# Nanobody variants against a protein tyrosine phosphatase

The target was a eukaryotic protein tyrosine phosphatase.

Target sequence: MSYFIPPVNYGMIEEDLYRSGQPNELNFPFLERLNLRTIIYLALEEPNPQFQSFVEEQDIQLVFLGGNTRMESRRKSWEPLSEETVLAALDIILDRANYPLYITCHLGRDRTGAVVGCLRKIQGWHLSSIFEEYRRFAGSKVRLQNEQFIELFDTDLVTIPVNPPSWLRKHL

Starting nanobody, numbered sequentially along the chain: QLQLVESGGGLVQAGGSLRLSCTASGSTALWGWFRQGPGKEREFVAVINVENGPTYYVDSVKGRFTISRDNAKNTLYLQMNSLKSEDTAVYYCAADGEEDSGHMYWGKGTRVTVSS

This is the structural model for those sequences.
């Protein structure tokens, strides 16, 4: 195929760090070009079999932090992630060994947006800039609960590992 | 489940035009057209990304085919101009539904035959 079609709601968060809604088979050639090491999957539903097969074929580590966990299995799709889930995702994001890294959920809006918003808080972004980014990816589906979650998220709970991504050292 | 219903296929002379339609039963995220010619594998033709609005085309149809949508009717179109015999195929509508992201849904197809 001579064309590479990004997944829905695709964006670059930082160098070698990406976000989107759940990729389908039309998007797989695009993902191959990213040379991914790790995918964080935040949706409540299990990843579809075609996506699971793709991940296995590419030798990508898929980290399922959604409906397979005790804290998330009781949640509705519109509810914010638990703090524990966000911390688990951030532990992966803050470790250079997991890069290039991709974050996805259902449509790349709520669960992905909450994790990225908390990351921007760690990076020292002003809340107005964080909410602008969140709202840009959420589109018509902005949810106050996600913005409140991000605003109230305590960055002191986050431990920066010894080998963080290069872009994080730049901002600390 | 997302249901997709195509229409507009038929027999047309080379150089002619057809417009294909695909009506969806629900919200779509990625929405597009594929085709399968005689003895060939199914190939990508055109897609539109609803959230971002960009369109993508296979090289062989660039400048001849135009993909568009009518949100009020929840309908996807493929305007096919300057048709060639190579465009003869069954055209399938396909979408990644907003309710079931990551799962591609397919229509039953509509046949286009381009005669010389």

All structures and outcomes here were computed predictions, and none was measured at the bench.

## Phenylalanine in place of Tyr56

Phenylalanine in place of the binder's Tyr56 was predicted to be about equivalent to the starting design, which remained the baseline. The substitution removed a hydroxyl and kept the aromatic ring. Neither design could be placed reliably on the target, so contacts could not be compared.

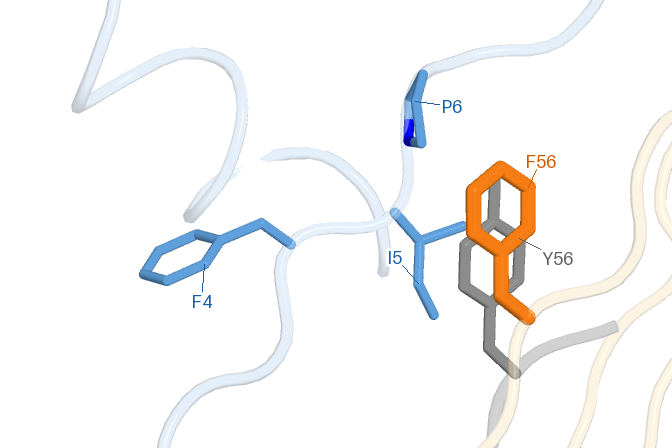
Phenylalanine (orange) in place of Tyr56 (gray), with target residues Phe4, Ile5 and Pro6 in blue. Here and below, any dashes link polar atoms that lie close in one sampled model; the text goes by what most predictions agree on, which may be fewer bonds.

## Threonine in place of Gly102

For the variant with threonine in place of Gly102, predicted binding deteriorated. Its position on the target was again uncertain. A branched side chain may have restricted a backbone that needed glycine's freedom.

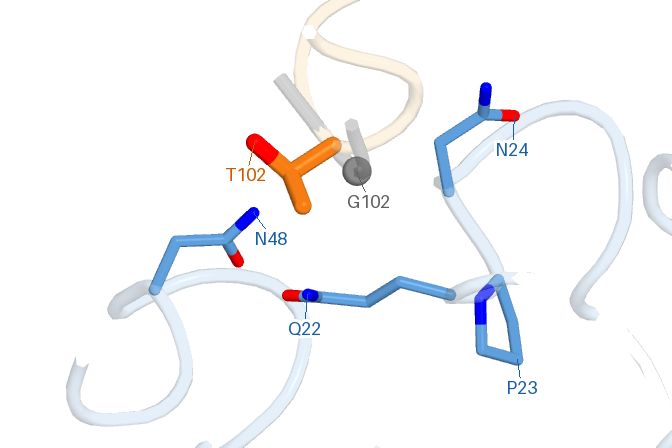
Threonine in place of Gly102, with target residues Gln22, Pro23, Asn24 and Asn48.

## Glutamate in place of Ser101

When introduced into the binder, glutamate in place of Ser101 impaired modelled binding. It added length and negative charge, but without a dependable model of the complex neither could be blamed.

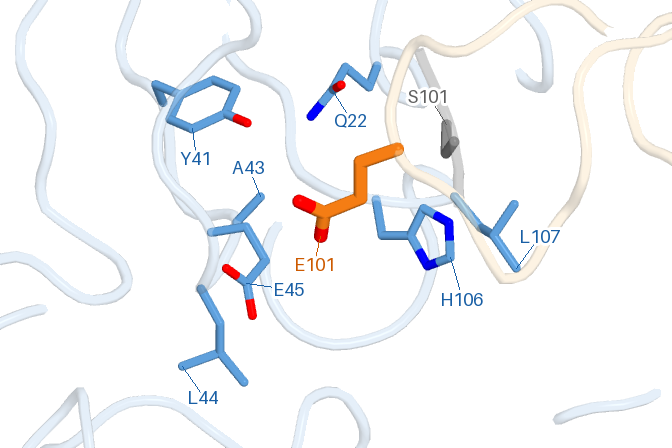
Glutamate in place of Ser101, with target residues including Gln22, Glu45, His106 and Leu107.

## Valine in place of Leu30

Against the baseline, valine in place of Leu30 was computed to be worse. Neither design docked convincingly, so it was only a guess that the shorter side chain gave up hydrophobic reach.

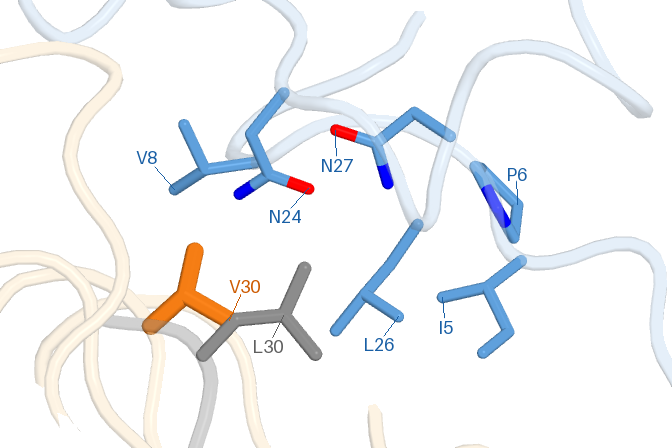
Valine in place of Leu30, with target residues including Ile5, Val8 and Leu26.

## Glutamine in place of Met104

With glutamine in place of Met104, binding was expected to weaken. A polar amide replaced a hydrophobic side chain of similar length, but no trustworthy contacts were available to explain the loss. The starting design was still the baseline.

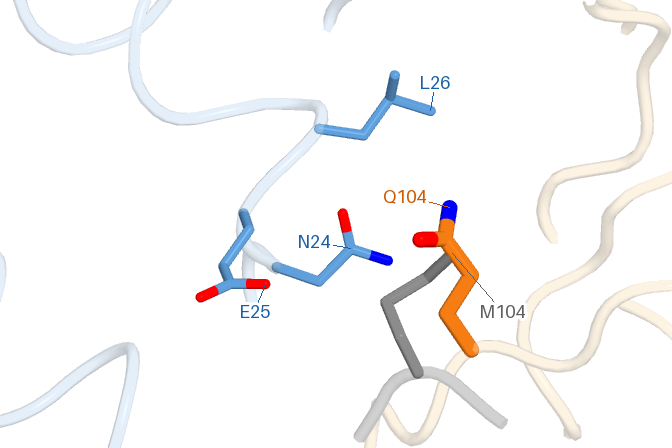
Glutamine in place of Met104, with target residues Asn24, Glu25 and Leu26.

## Proline in place of Ser101

Introducing proline in place of Ser101 improved predicted binding, and this variant became the baseline. The nanobody now took up a well-defined position on the target. Pro101 made a backbone hydrogen bond to the target's Gln22 and rested against its loop residues His106 and Leu107. Proline's ring restricts the backbone, so it may have held the binder's loop in a suitable shape while supplying a compact nonpolar surface.

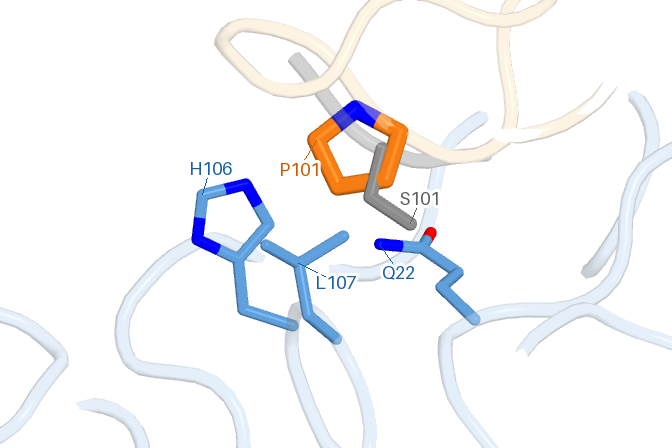
Proline in place of Ser101, with target residues Gln22, His106 and Leu107.

## Asparagine in place of Pro101

Asparagine in place of Pro101 came out worse than the new baseline in the prediction. Where proline had engaged the target's Gln22, His106 and Leu107, no reliable binding arrangement remained. Together with serine and glutamate, this suggested that polar, more flexible residues suited the position poorly. Proline was kept.

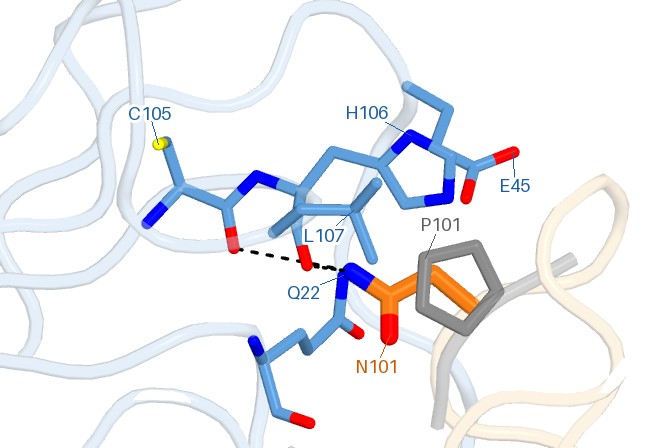
Asparagine in place of Pro101, with target residues including Gln22, His106 and Leu107.

## Aspartate in place of Glu51

For the variant with aspartate in place of Glu51, modelled binding persisted essentially unchanged. Both acids formed a salt bridge with Arg109, on a target helix, so the charge appeared to matter more than side-chain length. The baseline retained Glu51.

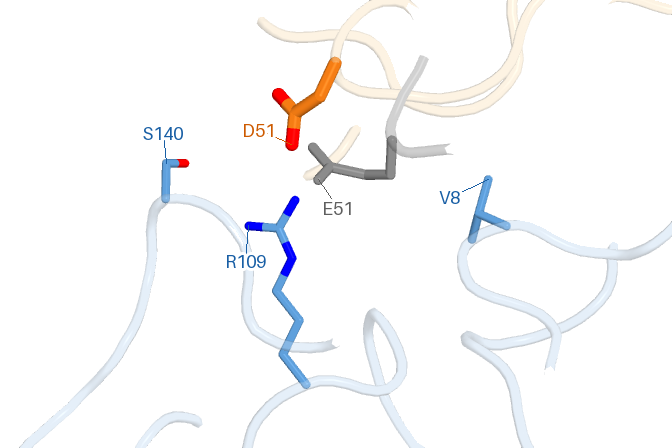
Aspartate in place of Glu51, with target residues Val8, Arg109 and Ser140.

## Aspartate in place of Glu98

Putting aspartate in place of Glu98 impaired predicted binding. Glu98 had made a backbone hydrogen bond to the target's His106 and lain against Leu107, whereas the variant could not be positioned with confidence. Drawing the carboxylate one methylene closer to the backbone may have disturbed the loop that also carried Pro101.

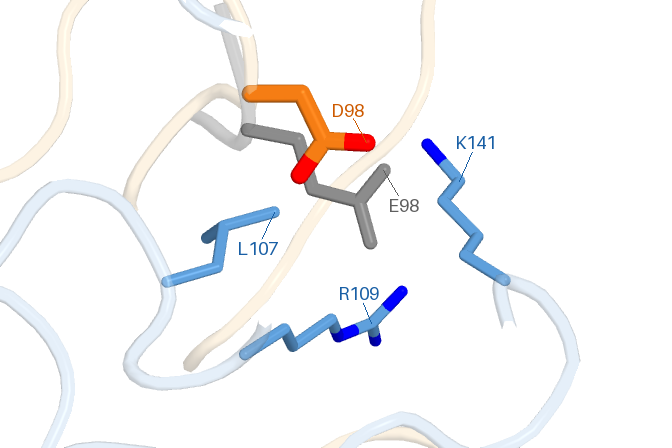
Aspartate in place of Glu98, with target residues Leu107, Arg109 and Lys141.

## Threonine in place of His103

Threonine in place of His103 was computed to be roughly level with the baseline and was not adopted. Each residue only grazed the target's Asn48, which suggested that little depended on this side chain.

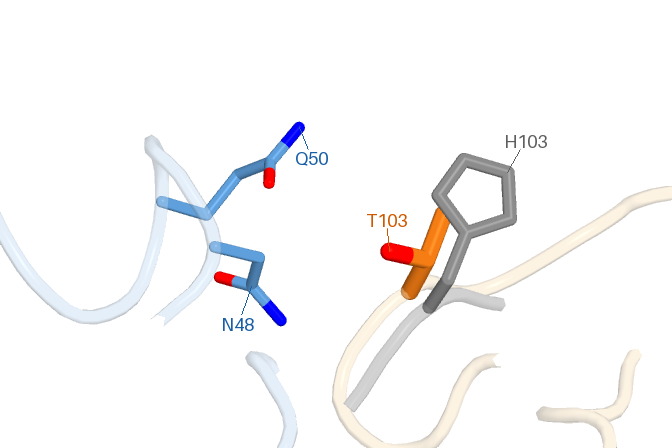
Threonine in place of His103, with target residues Asn48 and Gln50.

## Serine in place of Glu99

With serine in place of Glu99, binding was expected to stay much the same. Contact with the target's His106 was marginal before and after, so the charge seemed dispensable. The baseline still carried only the Pro101 substitution.

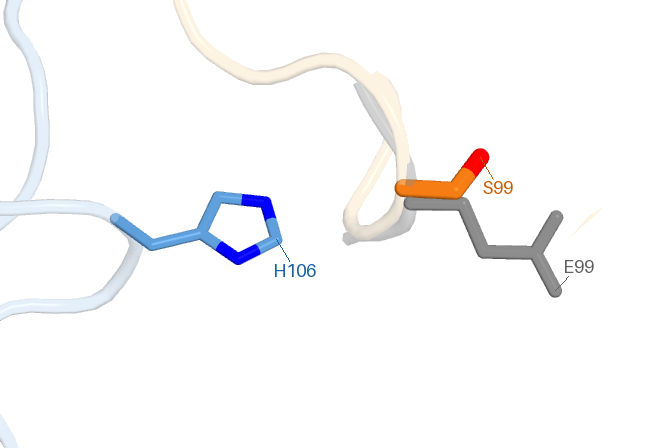
Serine in place of Glu99, with target residue His106.

## Leucine in place of Met104

When introduced into the baseline, leucine in place of Met104 improved modelled binding and was carried forward. Methionine had lain against the target's polar Asn24 and Glu25, while leucine met Leu26 on a target helix. Pairing two hydrophobic side chains plausibly explained the gain, a reading consistent with glutamine's poorer showing here.

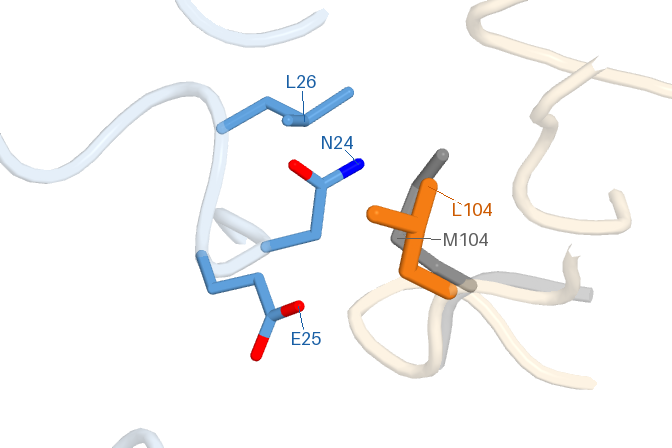
Leucine in place of Met104, with target residues Asn24, Glu25 and Leu26.

## Leucine in place of Ala29

Leucine in place of Ala29 was predicted to be far better than the baseline and joined Pro101 and Leu104. Alanine had scarcely reached the target's Val8, but leucine fitted against both Val8 and Leu107. The binder's neighbouring Leu30 also gained contact with the target's Ile5 and Val8, while its Glu98 no longer leaned on Leu107. The larger side chain probably filled a gap between target loops, extending the hydrophobic interface enough to outweigh that loss.

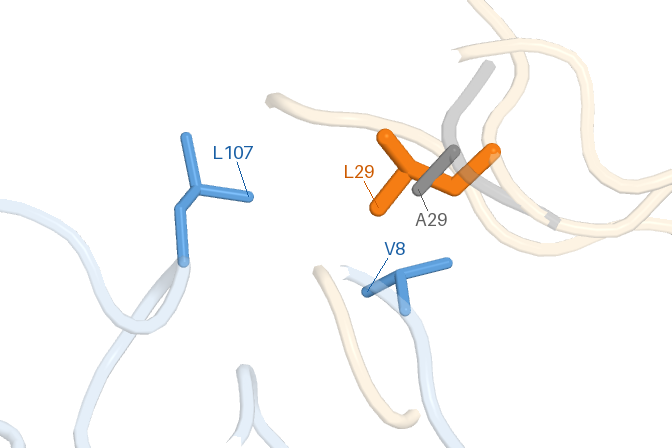
Leucine in place of Ala29, with target residues Val8 and Leu107.

## Tryptophan in place of Asp96

For the variant with tryptophan in place of Asp96, predicted binding deteriorated sharply. Aspartate's hydrogen bond to the target's Asn24 gave way to a bulky ring pressed against Asn24 and Leu26. The binder's Phe34 and Leu104 both lost their hold on Leu26, and Pro101 lost its backbone hydrogen bond to the target's Gln22.

The binder's Val47 did reach Leu26, and its Glu99 gained a backbone hydrogen bond to the target's His106, but these did not compensate. Tryptophan seemed to have displaced better-fitting neighbours, and Asp96 stayed.

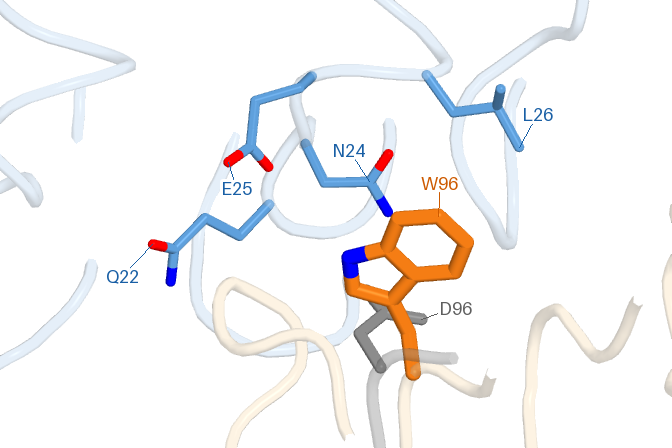
Tryptophan in place of Asp96, with target residues Gln22, Asn24, Glu25 and Leu26.

## Valine in place of Gly102

Introducing valine in place of Gly102 severely impaired modelled binding, and the baseline stood. Glycine's backbone hydrogen bond to the target's Asn48 was replaced by packing against Gln22 and Asn48. Next door, the binder's Pro101 switched its backbone hydrogen bond from the target's Gln22 to Asn24. Since threonine had also fared worse, the loop probably could not accommodate a branched side chain here without shifting.

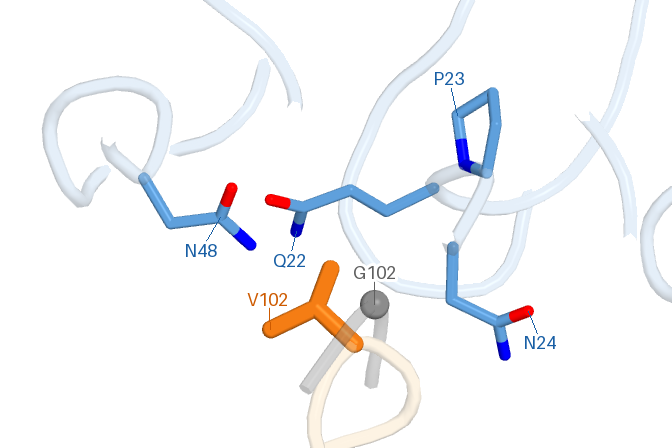
Valine in place of Gly102, with target residues Gln22, Pro23, Asn24 and Asn48.

## The design with Leu29, Pro101 and Leu104

The best design overall carried leucine in place of Ala29, proline in place of Ser101 and leucine in place of Met104. It was predicted to bind far better than the start, with a confidently modelled interface.

Final sequence: QLQLVESGGGLVQAGGSLRLSCTASGSTLLWGWFRQGPGKEREFVAVINVENGPTYYVDSVKGRFTISRDNAKNTLYLQMNSLKSEDTAVYYCAADGEEDPGHLYWGKGTRVTVSS

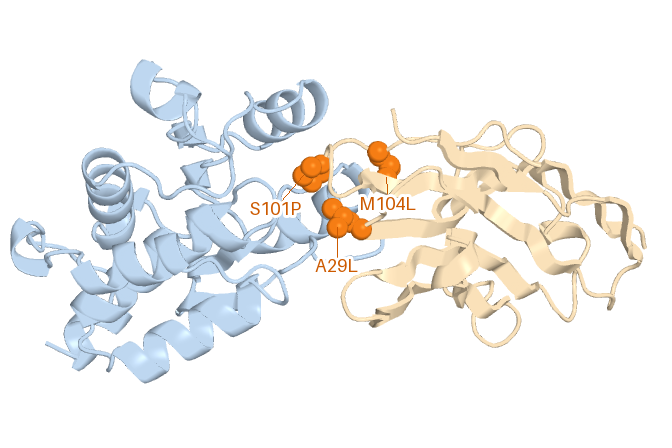
The final complex, with the target pale blue, the binder pale orange and the side chains that differ from the start as orange spheres.

## What this target wanted from a binder

The predictions favored broad hydrophobic coverage of the target's N-terminal loop. The binder's Phe44 and Val58 met Tyr3, its Leu30, Phe44, Val47 and Tyr56 gathered around Ile5, and Tyr56 also touched Pro6. Leucine at binder position 29 bridged the target's Val8 and Leu107. Leucine at 104 joined Leu30 and Phe34 around the target's Leu26, also touching Glu25 in the final model.

Polar anchors completed the site: either acid at binder position 51 for the target's Arg109, Asp96 for Asn24, and backbone hydrogen bonds from proline at 101 and glycine at 102 for Gln22 and Asn48 respectively. Binder positions 99 and 103 tolerated the small polar residues tried. The predictions disfavored tryptophan's bulk at 96, branched side chains at 102, polar residues at 101 or 104, and shorter side chains at 30 or 98.